Engineer: A tryptophan on a beta strand, with its broad ring and a backbone open to hydrogen bonding, marks this site on the hemagglutinin/amebocyte aggregation factor of Limulus polyphemus.

The target sequence is: WVNDWDGALNFQCQLKDSIKTISSIHSNHHEDRRWNFGCERTLRDPSCYFTNYVNDWDKLLHFTCKSGEAIAGFNSYHDNRREDRRWKIYCCKDKNKCTDYRTCAWTGYVNSWDGDLHYTVPKDYVLTGVISEHDNHREDRRWKFQHCRLKNC

The starting design, an 81-residue minibinder, is: QTPKEELLDEVKERLKEQLGDNFEKVKIAKAKYEDGKLTVVVVEFFPHSNAYIYFKYIFEKDEDGEPVAIDKDSISVENKN

This is the structural model for those sequences.
């Protein structure tokens, strides 16, 4: 796991990698999630940056990296009073790889409230976007992911 | 069937592919055909957030007559209160 309960999360794939797997477990006691990420070599000559925070407390998280970019990491911190997290996204643009818009797809919710989350980016795809909704009653988030096929450009 | 109607029917199949499981949760809010391009906007409501996401796609036919997305974007809008 890349974070402790209630702890800050800062994860970046190695250069030329992007996110391949996402795993998370929820604790009702801590009212938080622990996360783990897997990476895959997908890029050749990337330029990468972290966004600013992409969500407000308790609000809808809706983010996609810019055209042609892939997600290669996350930064997040927890607030015990709000029992939620704010997120930054690590986006990478590659000089020689780009996304094929025809192939982009959104998942449905990949986790149930309070349930385990496991998501694998399909072969030859990269993660490009996230949607997440917070429920104040359950004090958890459900997630959807966008992935697109990577092609040479 | 008009060029717009023909392209829209074909684009709906591509939208199922591009939206995946989300396709069953959205409504087509706008379809505009102009200069051989079809702009489609679909909307999803998020009740726990009192917010909408608008997904915008621009399609055209390629040389083989297949609809291809040439642009995509999305924005979110919160309702007041």
């Amino acid at each position: 796991w890349v974070n402790d309960w209630d702890g800050a999360l800062n994860f970046q794939c190695q250069l030329k990698d992007s996110i391949k797997t996402i795993s998370s477990i929820h604790s009702n006691h801590h009212e938080d999630r622990r996360w783990n990420f897997g990476c895959e070599r997908t890029l050749r000559d990337p330029s990468c940056y972290f966004t600013n925070y992409v969500n407000d407390w308790d609000k809808l998280l809706h983010f996609t990296c810019k055209s042609g970019e892939a997600i290669a990491g996350f930064n997040s911190y927890h607030d015990n009073r709000r029992e939620d997290r704010r997120w930054k996204i690590y986006c990478c643009k590659d000089k020689n790889k780009c996304t094929d818009y025809r192939t982009c797809a959104w998942t449905g919710y990949v986790n149930s409230w309070d349930g385990d989350l496991h998501y694998t980016v399909p072969k030859d795809y990269v993660l490009t976007g996230v949607i997440s909704e917070h429920d104040n009653h359950r004090e958890d988030r459900r997630w959807k992911f966008q992935h697109c096929r990577l092609k040479n450009c | 069937q008009t060029p717009k109607e023909e392209l829209l029917d074909e684009v709906k199949e591509r939208l199922k592919e591009q939206l995946g499981d989300n396709f069953e949760k959205v409504k087509i809010a706008k379809a505009k055909y102009e200069d051989g391009k079809l702009t489609v906007v679909v909307v999803e409501f998020f009740p726990h957030s009192n917010a909408y996401i608008y997904f915008k796609y621009i399609f055209e036919k390629d040389e083989d007559g297949e609809p291809v997305a040439i642009d995509k974007d999305s924005i979110s809008v919160e309702n007041k209160n």

How do they meet?

Analyst: All the structures and outcomes here are computed predictions, and none is a measurement. That tryptophan is the target's W106. The binder's sheet lies against it and the target's L60, H62 and I131, while a binder loop reaches the target's E133. Each mutant is compared with the parent, the best design so far.

Engineer: What does L to K at position 19 do?

Analyst: It is predicted to be harmful, so the parent stays. L19, in the binder's first helix, only grazes the target's W106, and the mutant has no reliable placement. So light a contact explains little, though leucine may support the binder's own fold.

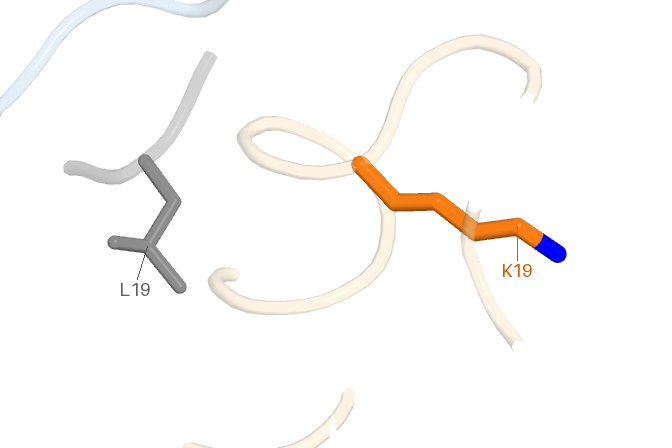
L to K at position 19, with the old side chain gray and the new one orange; target residues, blue in close-ups, are too distant to appear here. These views use one predicted model apiece and draw its polar contacts as dashes; the text goes by what most predictions agree on, which may be fewer bonds.

Engineer: And I to L at position 70?

Analyst: That is predicted to be harmless, but brings no gain and is not kept. On the binder's fourth strand, a faint touch on the target's Y101 becomes a backbone hydrogen bond. Among other shifts, the binder's A69 and K72 lose contact with that ring, so gains and losses may cancel.

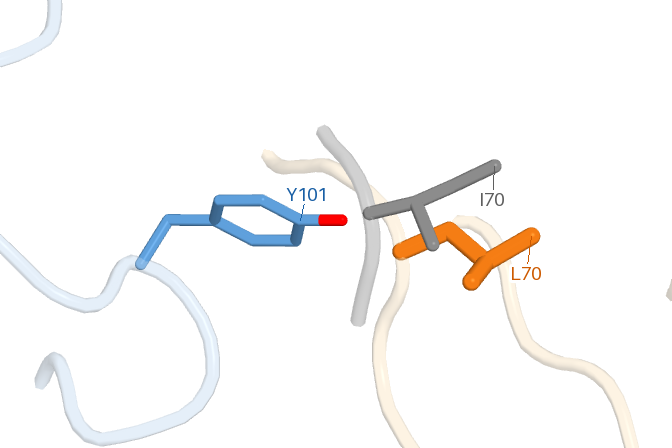
I to L at position 70, beside the target's Y101.

Engineer: How about N to D at position 22?

Analyst: The mutant ranks lower and is dropped. N22, in the binder's second helix, hydrogen-bonds to the target's K144. Aspartate might seem a natural partner for lysine, yet no dependable arrangement emerges. Perhaps the site needs a neutral group that can also donate a hydrogen bond.

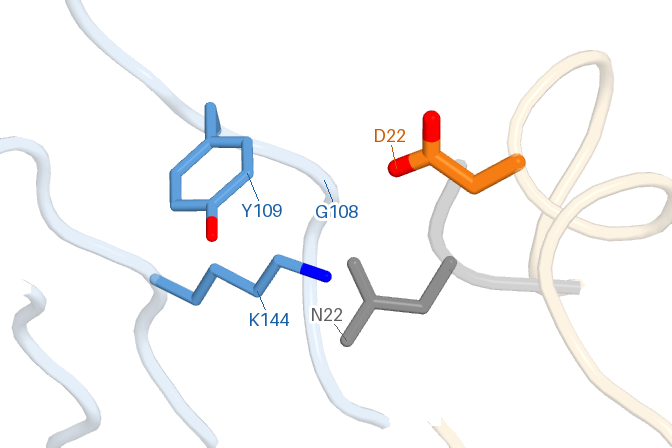
N to D at position 22, with the target's G108, Y109 and K144.

Engineer: Suppose Q to S at position 18 accompanies N to D at position 22.

Analyst: The predicted effect is probably negative, and neither is kept. From the first helix, the binder's Q18 hydrogen-bonds to the backbone of the target's Y101 and R102 and rests against its C104. Serine may be too short to do that, but the mutant's placement is uncertain, and the aspartate is already unfavorable alone.

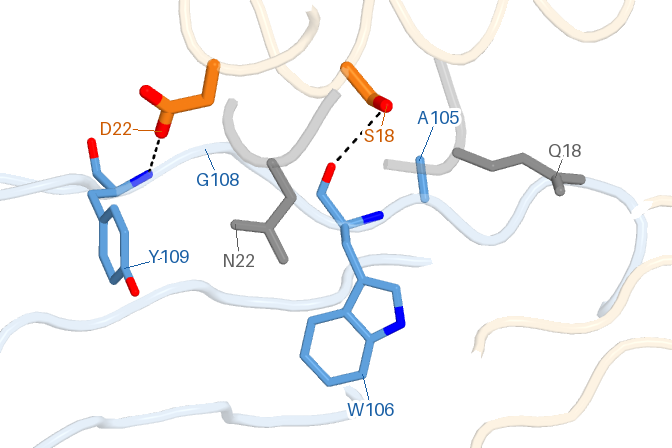
Q to S at position 18 and N to D at position 22, with the target's A105, W106, G108 and Y109.

Engineer: What comes of A to Q at position 69?

Analyst: It ranks about level with the parent, which stays. The binder's A69, on the fourth strand, lies against the target's Y101. The glutamine cannot be placed with confidence, so the contacts do not explain the tie.

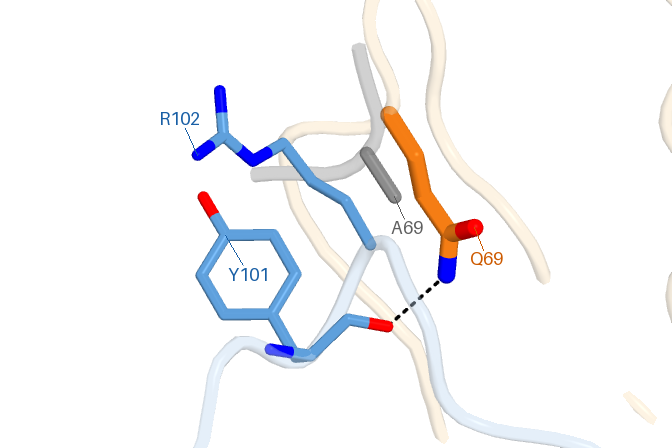
A to Q at position 69, near the target's Y101 and R102.

Engineer: And E to M at position 17?

Analyst: This edit is predicted to impair binding and is set aside. E17, in the binder's first helix, merely brushes the target's C104 and A105, and the mutant gives no trustworthy complex. The cause is unclear, although an exposed helix face generally suits glutamate better than a greasy side chain.

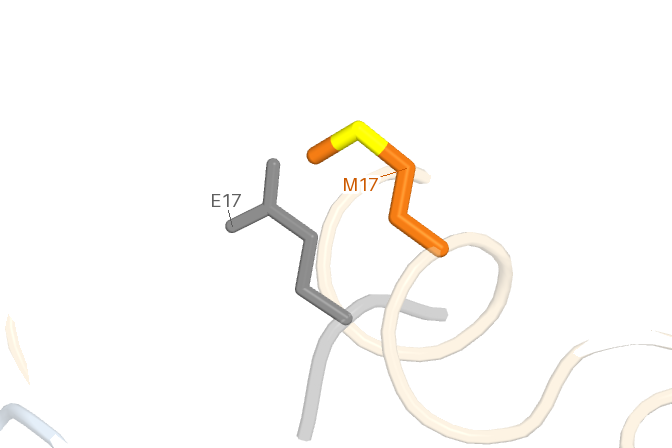
E to M at position 17, with no target residue near enough to draw.

Engineer: What about I to K at position 75?

Analyst: It ranks higher and becomes the parent. Either side chain, on the binder's fourth strand, only skims the target's H62. Elsewhere the binder's K25 comes near the target's K144, a pairing of like charges that should not help. The contacts leave this gain unexplained.

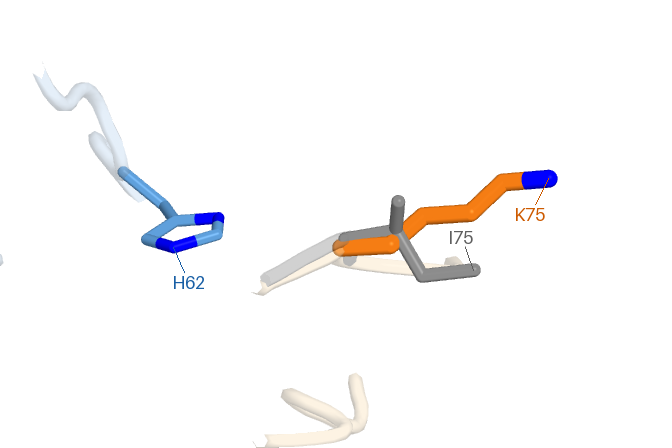
I to K at position 75, beside the target's H62.

Engineer: Take E to Q at position 44 with H to N at position 48.

Analyst: The predicted effect is strongly negative, and both are discarded. In the parent, E44 on the second strand forms a salt bridge with the target's K144, and the loop residue H48 lies against the target's W113, E133 and D135. Glutamine removes the charge and asparagine the ring. No credible pose remains, and either loss could be responsible.

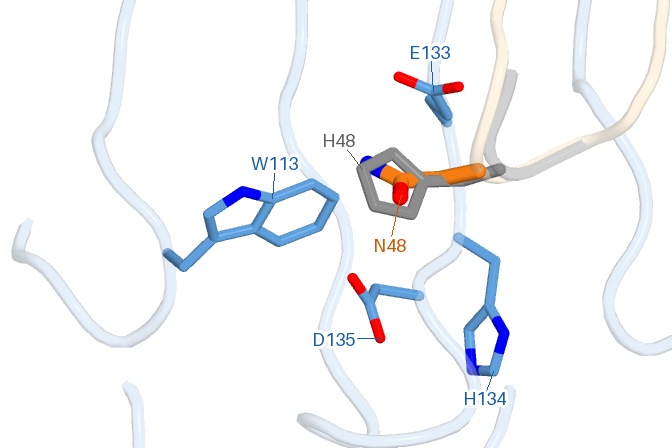
H to N at position 48, with the target's W113, E133, H134 and D135.

Engineer: What if H to N at position 48 comes with A to V at position 51?

Analyst: That pair ranks lower, so the parent stands. The binder's N48 still touches the target's E133, but loses the backbone hydrogen bond to it and the contacts with the target's W113 and D135. On the third strand, the binder's V51 meets the target's L60 as alanine does. Asparagine's shorter reach is a plausible cause, though neither edit is isolated.

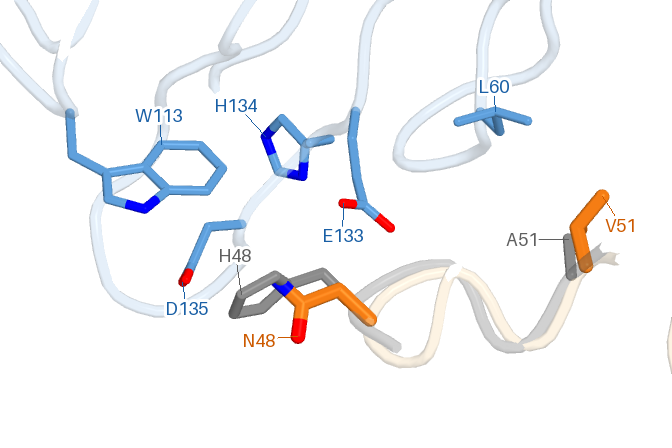
H to N at position 48 and A to V at position 51, with the target's L60, W113, E133, H134 and D135.

Engineer: How does K to M at position 72 fare?

Analyst: It is predicted to be very harmful, and the parent is unchanged. The binder's K72, on the fourth strand, lies along the target's Y101 and C104 and hydrogen-bonds to its Q146. Methionine lacks the amine for that bond, but without a reliable structure for the mutant, the cause stays open.

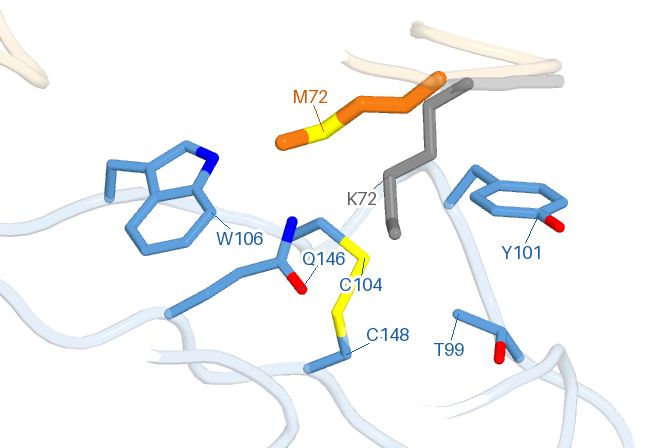
K to M at position 72, with the target's Y101, C104, W106 and Q146.

Engineer: And F to M at position 55?

Analyst: The mutant ranks lower and is not kept. From the third strand, the binder's F55 spans the target's W106 and I131, whereas methionine reaches only the tryptophan. The binder's K72 also loses its bond to the target's Q146. A broad, rigid ring seems to cover this hydrophobic patch better than a flexible chain.

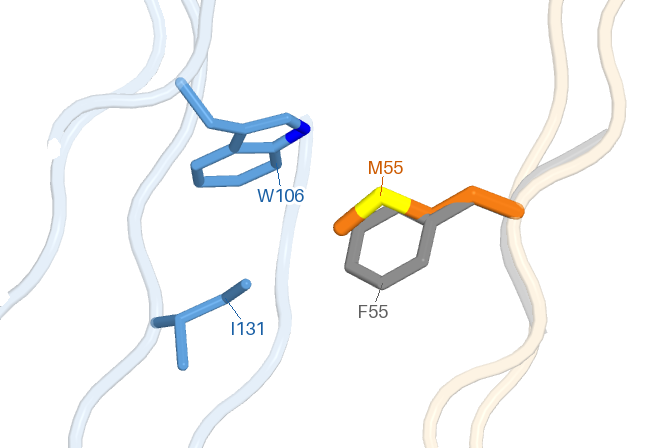
F to M at position 55, with the target's W106 and I131.

Engineer: What about Q to F at position 18 plus N to T at position 22?

Analyst: Together they are predicted to impair binding, so neither carries forward. The binder's F18 retains a backbone-to-backbone bond with the target's W106, but loses glutamine's bond to the target's Y101 backbone and its contact with C104. The binder's T22 keeps the parent's hydrogen bonds to the target's T107 and K144, yet no longer nestles against that lysine. Either edit could account for the drop.

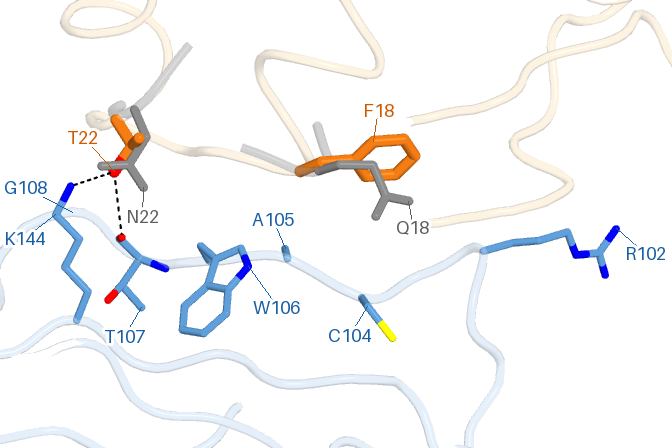
Q to F at position 18 and N to T at position 22, with the target's C104, W106, T107 and K144.

Engineer: Suppose A to V at position 69 comes with K to M at position 72.

Analyst: The combination is predicted to improve binding and becomes the parent. In the previous parent, A69 only grazes the target's Y101, while valine sits against the ring. The binder's M72 keeps contact with the target's Y101 and C104, without the bond to Q146. Since methionine alone ranks far lower on the same parent, valine makes the difference in this setting, perhaps by completing a hydrophobic patch around the tyrosine. Its effect alone is unknown.

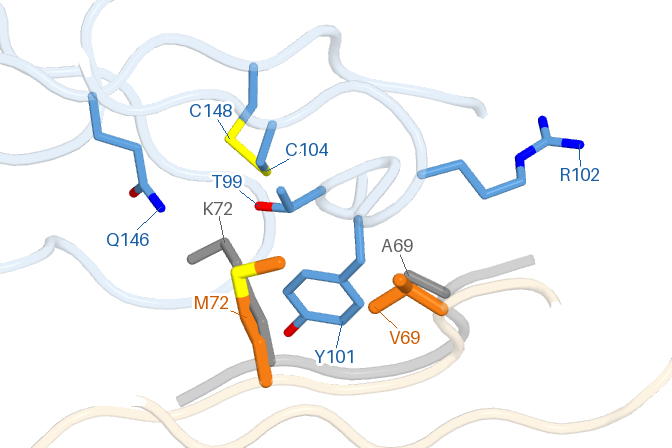
A to V at position 69 and K to M at position 72, with the target's Y101, R102, C104 and Q146.

Engineer: And V to W at position 69 with E to Q at position 78?

Analyst: That mutant ranks far lower and is dropped. On the parent's fourth strand, V69 meets the target's Y101 and E78 meets the target's K59. The mutant finds no convincing fit. Tryptophan may be too bulky, and glutamine gives up a negative charge near a lysine, but their effects cannot be separated.

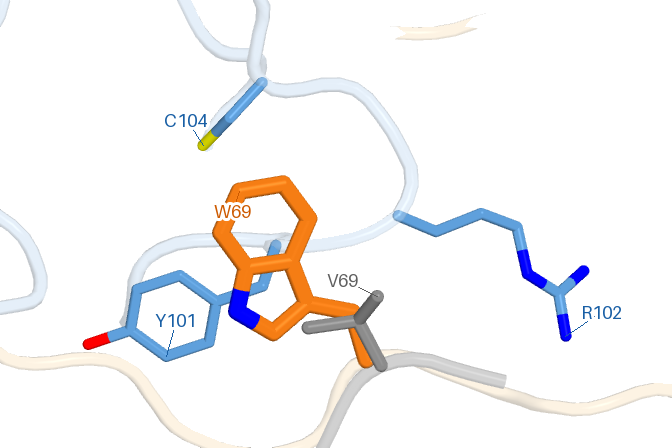
V to W at position 69, with the target's Y101, R102 and C104.

Engineer: What does K to I at position 25 do?

Analyst: It is predicted to be slightly helpful and joins the parent. In the binder's second helix, lysine brushes the target's Y109, and isoleucine just reaches the target's K144. Neither contact amounts to much, so the small gain may come from removing a positive charge near that target lysine.

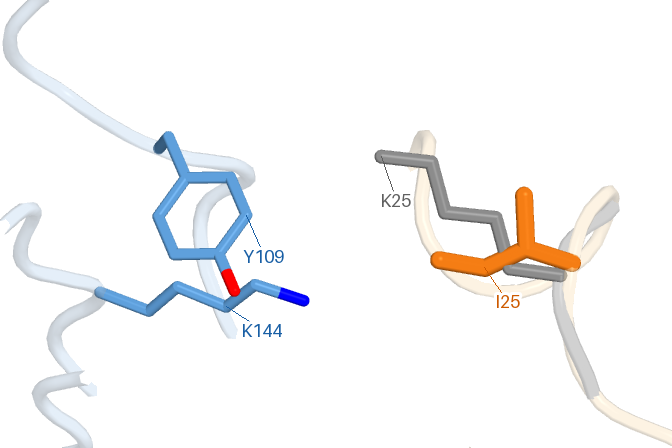
K to I at position 25, with the target's Y109 and K144.

Engineer: How about H to Q at position 48?

Analyst: The predicted effect is neutral, so histidine stays. In the binder's loop, glutamine preserves the contacts with the target's W113, E133 and D135, including the backbone hydrogen bond. The binder's E78 also gains a salt bridge with the target's K59. Set beside the shorter asparagine, this suggests that reach matters more here than a ring.

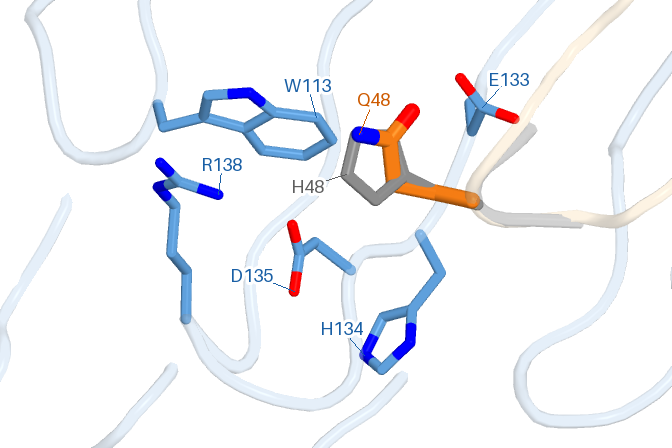
H to Q at position 48, with the target's W113, E133, H134, D135 and R138.

Engineer: Which design is best overall?

Analyst: The one carrying K to I at position 25, A to V at position 69, K to M at position 72 and I to K at position 75. It ranks far higher than the start, and its interface is predicted with moderate confidence.

Its sequence is: QTPKEELLDEVKERLKEQLGDNFEIVKIAKAKYEDGKLTVVVVEFFPHSNAYIYFKYIFEKDEDGEPVVIDMDSKSVENKN

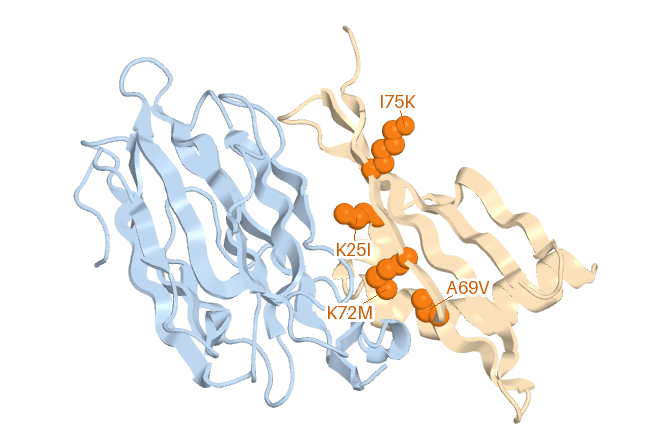
The whole final complex, with the target pale blue, the binder pale orange and the side chains that differ from the start as orange spheres.

Engineer: What does this target want from a binder?

Analyst: The predictions favor a hydrophobic center, with the binder's F46, I53 and F55 covering the target's L60, I131 and W106, and a ring preferred over methionine at position 55. Against the target's Y101, they favor the binder's V69 and M72 as a pair.

Around that center they favor polar groups with suitable reach: the binder's Q18 for the target's backbone, its N22 and E44 for the target's K144, and histidine or glutamine at position 48, beside S49, for the target's E133. They also prefer the binder's E17, L19 and K75, for reasons the contacts do not show, and mildly prefer isoleucine to lysine at position 25.

In the binder, they argue against aspartate at 22 and against methionine at 72 while 69 remains alanine. Replacing Q18, neutralizing E44, shortening residue 48 and putting tryptophan at 69 also look best avoided, though that evidence comes only from paired edits.